The target is a heme haloperoxidase family profile domain-containing protein from sordariomyceta.

Target sequence: MATRRRHNQATEHEYFRGRAEDRGPCPALNALANQNYLPRNGRNLTVAQVETALREALSMTSHLAASTTGQLKAVLRSDGTFDLTDLRKHGTIEHDRSFTRLDYRQGADNYTLQPDMFQSLLNDAGGGPLTVKTLARTYRRRAEEHKRSGGQPLSLRMRFINLGQSVSFYSVAQVDGKIPREAVDAFYLDERFTNEILEDRRPRTLLRLIGNMLKLLFFVYIVRV

Starting minibinder: MDKLLKEFIEEYSDMVKLVKDYFSSSGSGKSSKKVAILLSLTLYFLLTIFIKERLEEEKKKKN

Computed backbone of the complex, before any changes:
């Protein structure tokens, strides 16, 4: 029954920046906790809670939500729960994310936004909106940085996952092929989804995510941005 | 109107358009094996997801 007022939704999901010690390396999961789609304390989360949050906040279909959360099994405790901080553990889920946002190479803090890395993401876009083309520049730059630092080549499975992660925020947040700067700032600096994103009820589907991954491949390997 | 089919067609058409626009703007008339491989991979992956989701839709209707 959909009798809840929009006022209740806005109040219930009001943004509050959680404590850094209660957060992990994934801006999307942190934002869901900061906006109470997940428990604000970021503790004792289940896969089902994350899937529900992805469907509720971001209009993900069940197929996309399930595909997005498949990696969480690696961090579950025996009772089937995890904390957002458990995602900090290098060599499980975190390692795959190092090519798009946070690099945990050499034991560095992999859960705090690195201002120079955020600036590099903006520089890849020339200060403009993020597109699949600019994300391809970021993808190539991060791959080269990983190689120069002595990082091991990713398996094909891990490269596939990394490609998906590289376009996941874009697939949620884009309008007419662009993520506006306000949404980029909110997501990376505040770990918050803008009202425009939350109110956009277009279904986010697995088919479209795959399509965006393939567009990224075009710009990375054929255009060679 | 079949939304899943529309999504499939739109995603494949978007890739074709990207390829056409790139080669038009670059002035290159050369075909590339990389392009053929990419379009084949695009069709393969999009079609695979389309069929899987279509079959799951049909199972739900029979329940």
């Amino acid at each position: 029954m959909a009798t809840r007022r929009r006022h209740n939704q806005a109040t219930e999901h009001e943004y509050f920046r959680g404590r850094a010690e209660d957060r992990g390396p994934c801006p999307a999961l942190n934002a869901l906790a900061n906006q109470n789609y997940l428990p604000r304390n970021g503790r004792n989360l289940t896969v089902a809670q994350v899937e529900t949050a992805l469907r509720e906040a971001l209009s993900m279909t069940s197929h996309l939500a399930a595909s997005t959360t498949g990696q969480l099994k690696a961090v579950l405790r025996s009772d089937g729960t995890f904390d957002l901080t458990d995602l900090r553990k290098h060599g499980t889920i975190e390692h795959d994310r190092s090519f798009t946002r946070l690099d945990y190479r050499q034991g560095a803090d992999n859960y705090t936004l690195q201002p120079d890395m955020f600036q590099s993401l903006l520089n890849d876009a020339g200060g403009g909106p993020l597109t699949v083309k600019t994300l391809a520049r970021t993808y190539r730059r991060r791959a080269e940085e990983h190689k120069r630092s002595g990082g091991q080549p990713l398996s094909l499975r891990m490269r596939f996952i990394n490609l998906g992660q590289s376009v996941s925020f874009y697939s949620v947040a884009q309008v007419d092929g662009k993520i506006p700067r306000e949404a980029v700032d909110a997501f990376y600096l505040d770990e918050r989804f803008t009202n425009e994103i939350l109110e956009d009820r277009r279904p986010r589907t697995l088919l479209r995510l795959i399509g965006n991954m393939l567009k990224l491949l075009f710009f990375v390997y054929i255009v060679r941005v | 109107m079949d939304k899943l089919l529309k999504e499939f067609i739109e995603e494949y058409s978007d890739m074709v358009k990207l390829v056409k626009d790139y080669f038009s703007s670059s002035g290159s008339g050369k075909s590339s094996k990389k392009v053929a491989i990419l379009l084949s991979l695009t069709l393969y992956f999009l079609l695979t997801i389309f069929i899987k989701e279509r079959l799951e839709e049909e199972k739900k209707k029979k329940n």

All structures and binding effects here are model predictions, and experiments might show otherwise.

## Round 1: E7L, F8S, E10A

The predicted outcome of E7L, F8S and E10A is a large loss of binding. In binder helix 1, E7 rests against target T205 and R208, and E10 forms a salt bridge with R208. L7 only grazes target L207, as do both F8 and S8, and A10 has no steady partner. Removing two acids beside an arginine is a plausible cause. The starting design stays.

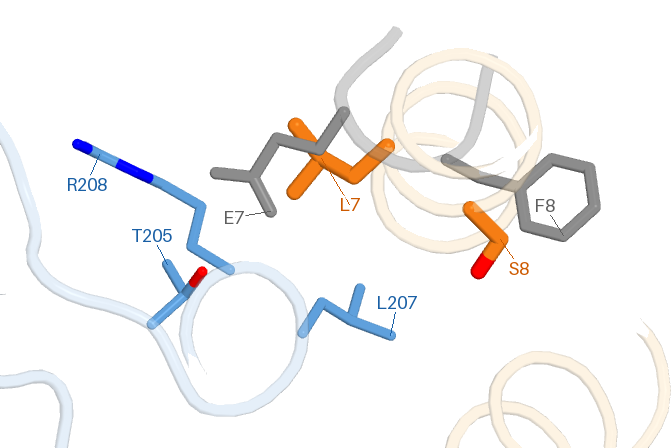
E7L and F8S near target T205, L207 and R208, with old side chains gray, new ones orange and target residues blue. Here and below, any dashes link polar atoms that lie close in one sampled model; the text counts only contacts that most of the models share.

## Round 2: F8V, K34F, I49W

Swapped into the starting design, F8V, K34F and I49W sharply impair predicted binding. Beforehand, F8 brushes target L207, while in helix 2, K34 meets target I222 and I49 meets target L206 and L207. The variant cannot be placed reliably, so its contacts offer no explanation.

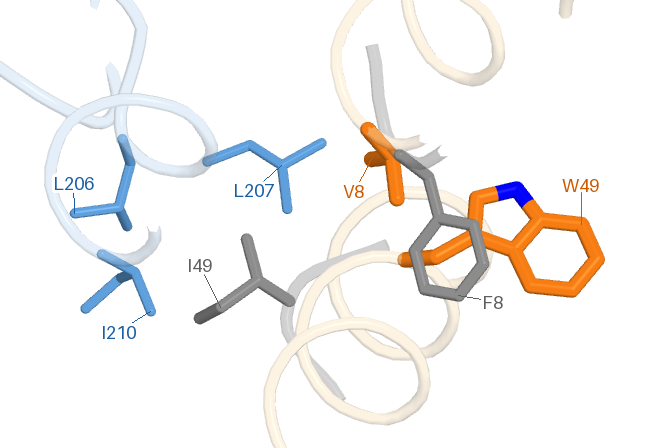
I49W and F8V laid onto the earlier pose, with target L206, L207 and I210.

## Round 3: L46M

L46M yields what is expected to be a much looser binder. In helix 2, L46 sits against target L207 and I210, whereas M46 keeps only L207. Farther off, binder F23 replaces V35 against target I222. Both leucine and methionine are hydrophobic, so leucine's branched shape may be what matters.

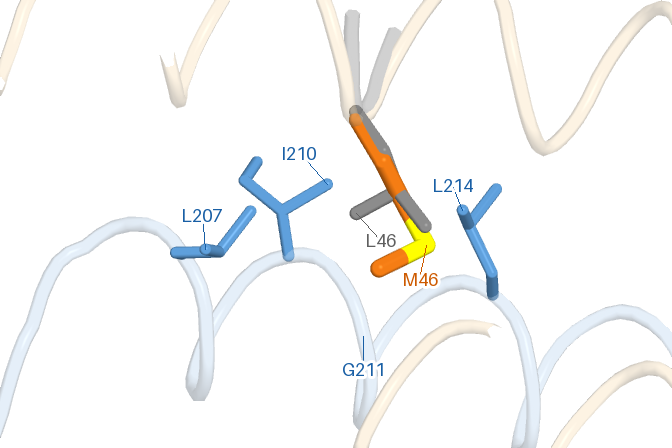
L46M with target L207, I210, G211 and L214.

## Round 4: F8M, F45Y, L46F

If the binder takes on F8M, F45Y and L46F, its engagement is predicted to suffer badly. M8 makes fuller contact with target L207, position 45 moves from target L214 to I210, and position 46 trades target I210 for G211. The rearranged surface may fit less well, though no single edit can be blamed.

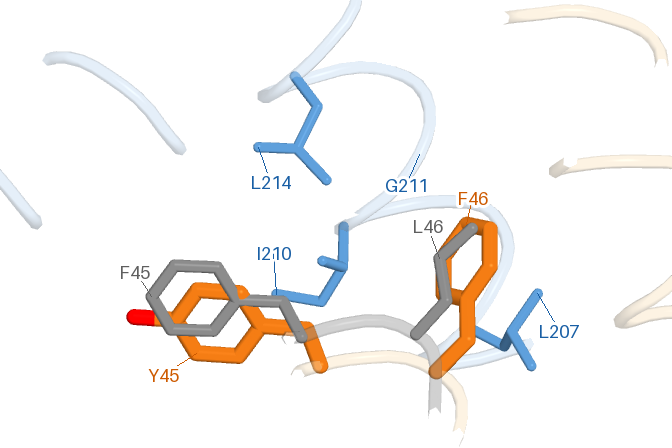
L46F and F45Y with target L207, I210, G211 and L214.

## Round 5: E11H, L46V, I49F

When E11H, L46V and I49F are modelled, the complex is strongly destabilized, with no dependable pose. E11 originally forms salt bridges with target R208 and K215, while L46 and I49 cover target L206, L207 and I210. Histidine lacks the negative charge those bridges need, which may contribute.

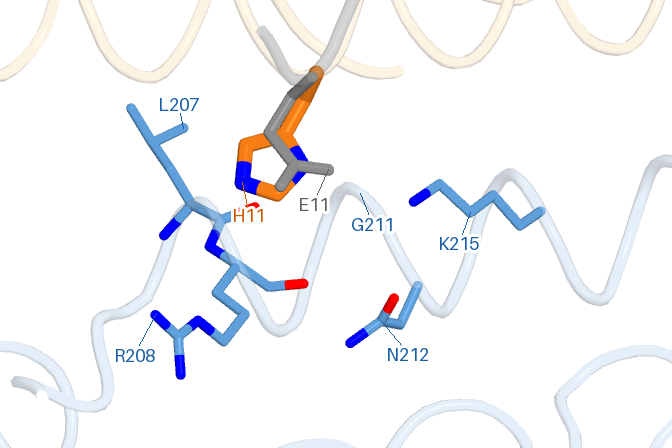
E11H with target L207, R208, N212 and K215.

## Round 6: F50M

The computed outcome of F50M is a steep drop in binding. F50, in helix 2, only skims target L207, yet the variant has no trustworthy placement. So slight a contact does not explain the loss; perhaps the ring supports the binder's own fold.

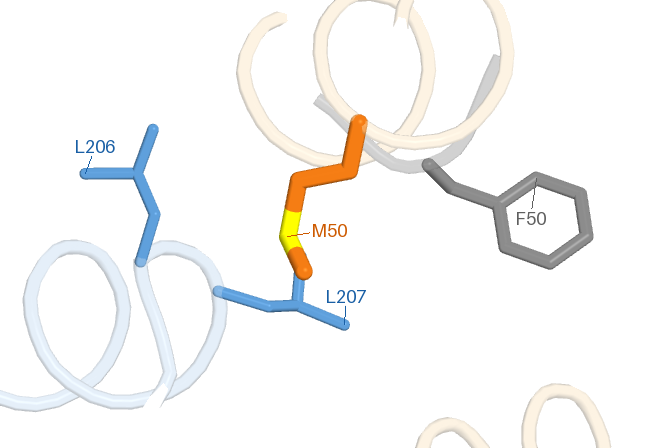
F50M laid onto the earlier pose, with target L206 and L207.

## Round 7: L18F

Introduced into the starting design, L18F impairs predicted binding. Both side chains reach from helix 1 to target K215, F218 and F219. Binder Y22 and F23 gain aromatic contacts, but E10 loses its salt bridge to target R208, and E11 its bridge to target K215. The larger ring may nudge the helix away from these partners.

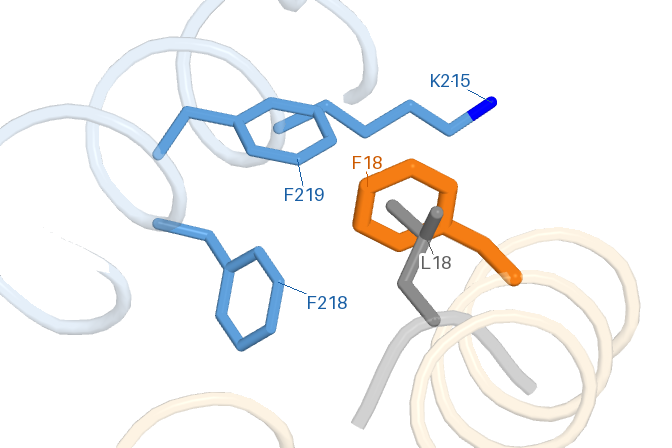
L18F with target K215, F218 and F219.

## Round 8: F50Y

F50Y yields a binder predicted to be tighter, and it becomes the best design so far. Like F50, Y50 hardly reaches target L207, so the benefit appears indirect. Binder E53 gains a hydrogen bond to the backbone of target L206, I49 adds target I210, and F23 takes over target I222 from K34 and V35. Together with F50M, this suggests that position 50 needs an aromatic ring and benefits from the hydroxyl.

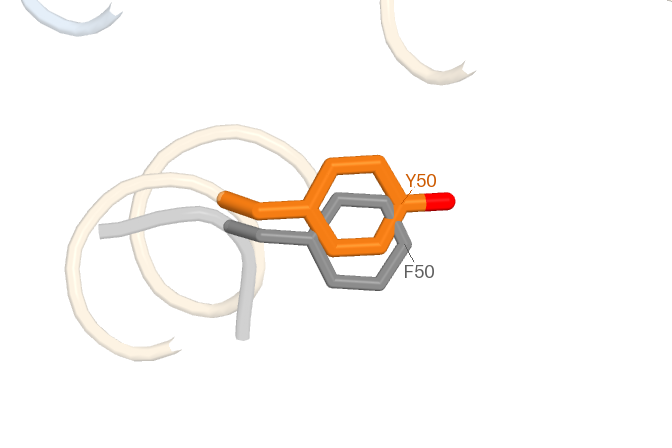
F50Y, with no target residue close enough to be drawn.

## Round 9: E7S

If the best design so far takes on E7S, its engagement is expected to be greatly impaired. E7 hydrogen-bonds to target T205 and lies along target R208, whereas S7 touches target L207 instead. Binder E53 also loses its hydrogen bonds to the target backbone. Serine is probably too short to stand in for glutamate, and it lacks the charge that suits R208.

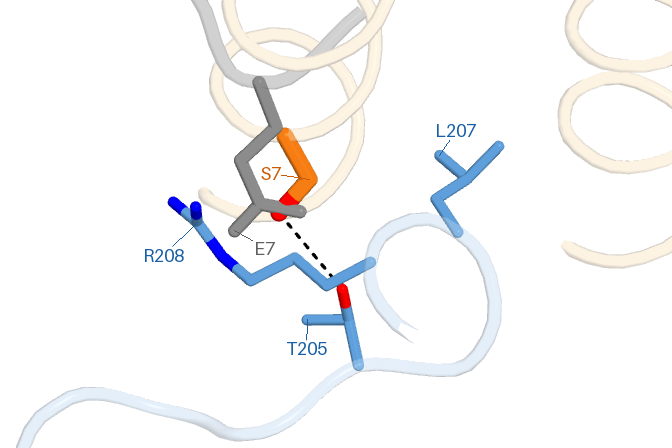
E7S with target T205, L207 and R208.

## Round 10: Y22N, L38A, L46F

When Y22N, L38A and L46F are modelled, the complex is severely destabilized. Y22, in helix 1, spans target F218, I222 and V223, while N22 meets F218 and F219. A38 nearly lets go of target I222, and F46 exchanges target L214 for I210 and G211. The binder shifts, and its E10 and E11 each lose a salt bridge. Shrinking one end of the interface while enlarging the other may cause that shift.

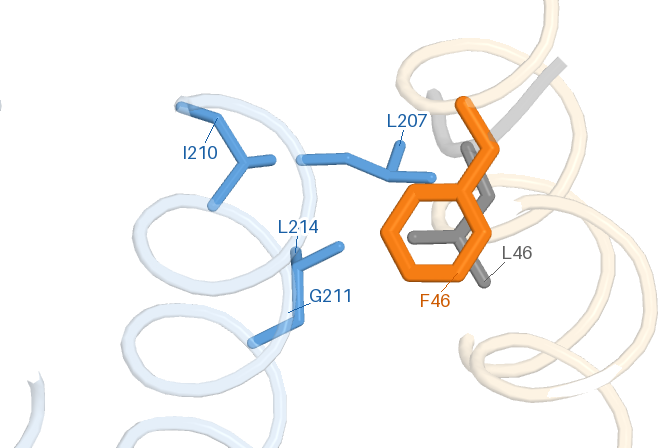
L46F with target L207, I210, G211 and L214.

## Round 11: F8L

The predicted outcome of F8L is no real change in binding. Either side chain only brushes target L207, so this peripheral position seems able to do without its ring. The edit is not carried forward.

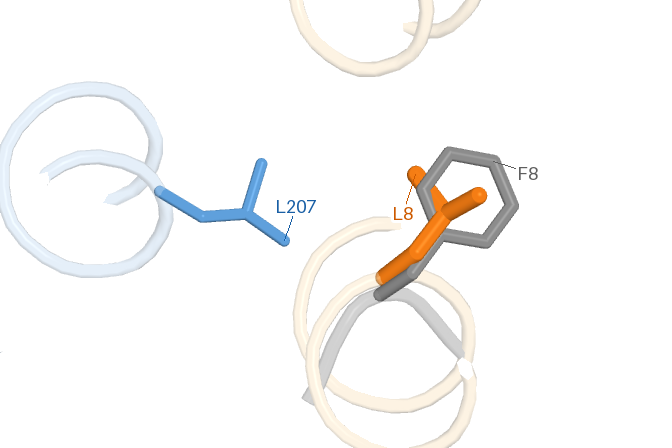
F8L with target L207.

## Round 12: E7K, E11P, E53V

Swapped into the best design so far, E7K, E11P and E53V greatly weaken predicted binding, leaving no reliable pose. Among them, the original glutamates engage target T205, R208, K215 and the backbone of L206 and L207. Each edit could hurt: lysine brings positive charge toward R208, proline tends to break helices, and valine's side chain cannot hydrogen-bond.

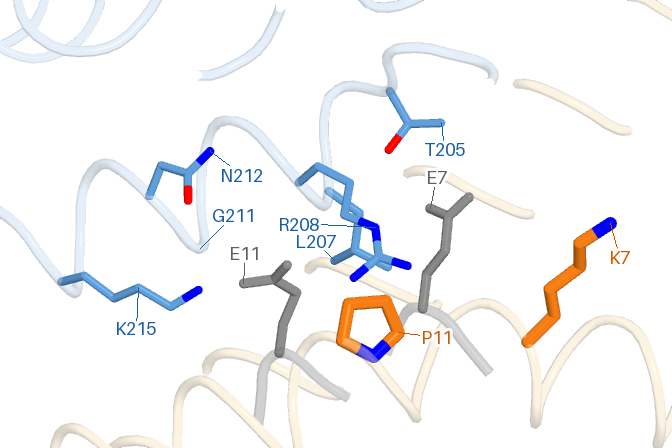
E11P and E7K laid onto the earlier pose, with target T205, R208 and K215.

## Round 13: T42L

T42L yields a far looser binder in the prediction. In helix 2, T42 now just grazes target L214, and L42 presses against it. However, binder D14, L38 and L46 lose their packing against target K215, I222 and L207, respectively. The added bulk may prop the surfaces apart, gaining a local contact at the expense of the wider fit.

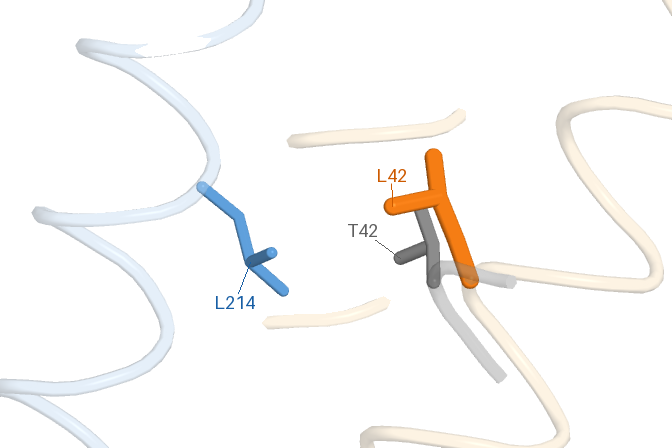
T42L with target L214.

## Round 14: L38F, E53H, K60F

If helix 2 takes on L38F, E53H and K60F, engagement is predicted to weaken. F38 extends beyond target I222 to L214, L217 and F218. H53 hydrogen-bonds to target H63 in place of the L206 and L207 backbone, and F60 loses a faint contact with target S62. Binder Y22 and F23 both leave target I222. The new contacts apparently do not repay those lost.

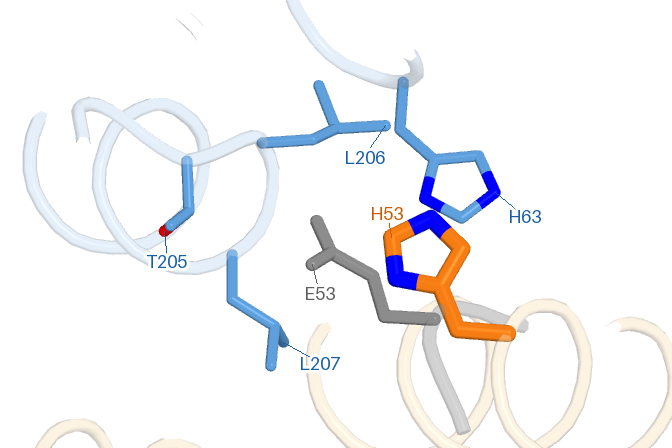
E53H with target H63, T205, L206 and L207.

## Round 15: F23E, S31D, K34R

When F23E, S31D and K34R are modelled, the complex is stabilized, and all three join F50Y in the best design so far. Beforehand, neither S31 nor K34 has a steady partner. Now D31 lightly touches target I222 and R224, and R34 lies against I222 and hydrogen-bonds to the backbone of target Y221. E23 gives up F23's contact with I222, while binder Y22 gains a hydrogen bond to that residue's backbone. The new bonds may explain the gain, and D31 may offset the repulsion between R34 and target R224, but no edit is tested alone.

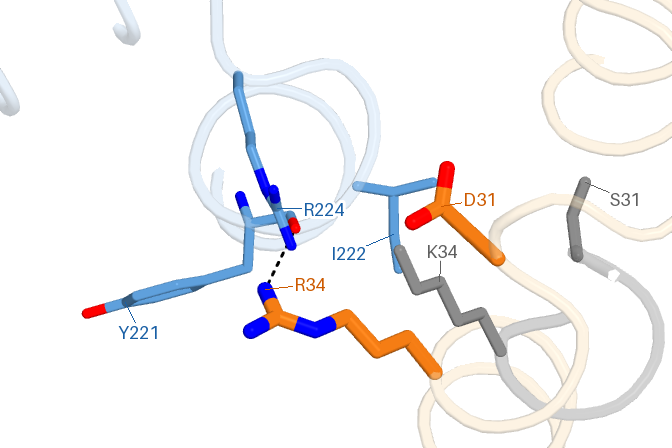
K34R and S31D with target Y221, I222 and R224, the old binder laid onto the new pose.

## Round 16: V35A

The expected outcome of V35A is a loss of binding. V35, in helix 2, rests on target I222, whereas A35 makes no lasting contact. Alanine is probably too small to cover this hydrophobic spot, and valine stays.

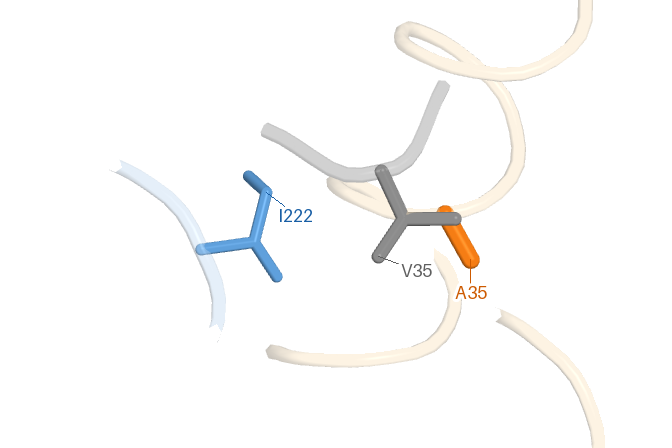
V35A with target I222.

## Round 17: D14E

Placed in the best design so far, D14E leaves predicted binding about the same. From helix 1, either acid touches target K215 and forms a salt bridge with it, presumably because the flexible lysine accommodates both lengths. D14 is kept.

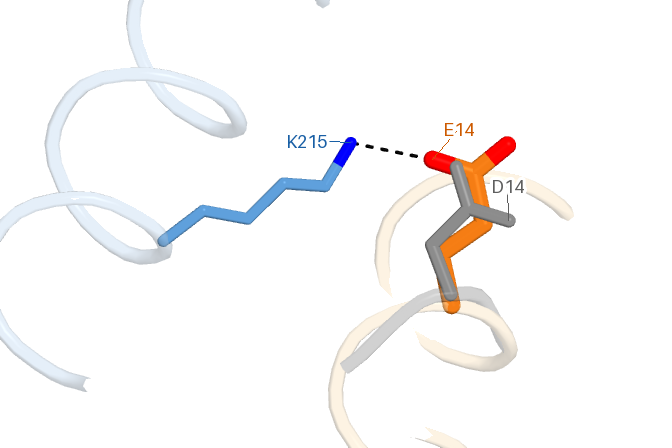
D14E with target K215.

## Round 18: I49V

I49V yields a binder computed to be roughly equivalent to the best design so far. Both branched side chains contact target L206 and L207, so isoleucine's extra carbon seems to add little. I49 is kept.

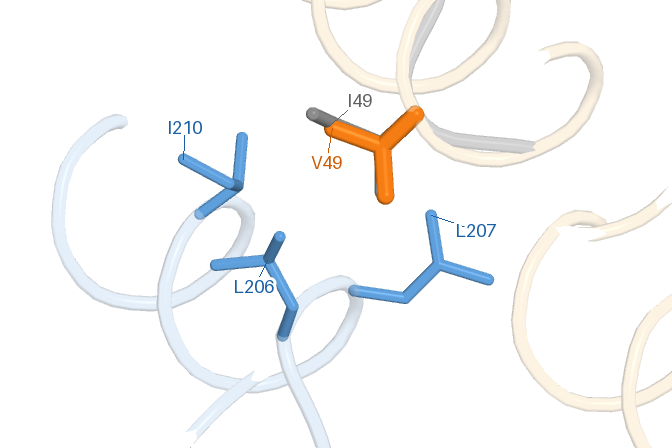
I49V with target L206, L207 and I210.

## What the target wants

The best design overall carries F23E, S31D, K34R and F50Y. It is predicted to bind better than the start, with a confidently modelled interface.

Final sequence: MDKLLKEFIEEYSDMVKLVKDYESSSGSGKDSKRVAILLSLTLYFLLTIYIKERLEEEKKKKN

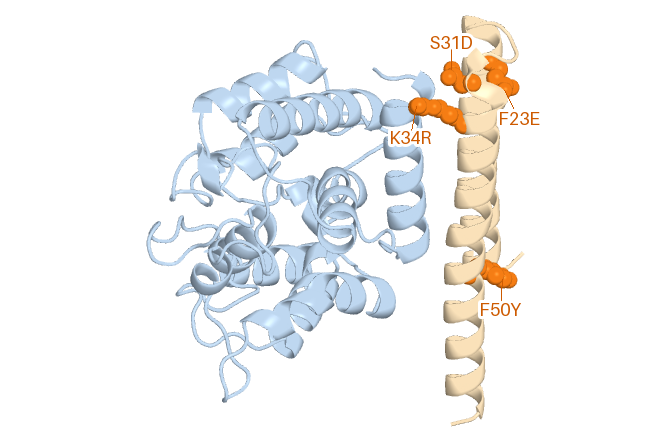
The final complex, with the target pale blue, the binder pale orange and side chains that differ from the start as orange spheres.

The predictions favor two binder helices lying along the target helix from L206 to V223. Acidic binder residues at 7, 10, 11 and 14 face target R208 and K215, with glutamate preferred at 7 and either acid accepted at 14.

Binder M15, L18, V19, Y22, V35 and L38 cover the hydrophobic stretch around target F218 and I222, while T42, F45, L46 and I49 cover target L206, L207, I210 and L214. Here the predictions favor closely matched sizes: leucine at 18 and 46, valine at 35, threonine at 42, and isoleucine or valine at 49. At the edges, they favor tyrosine at binder position 50, and E23, D31 and R34 as a set.

They disfavor stripping the acids from helix 1, adding bulk at binder positions 18 or 42, shrinking V35, reshaping L46 and removing the ring at 50.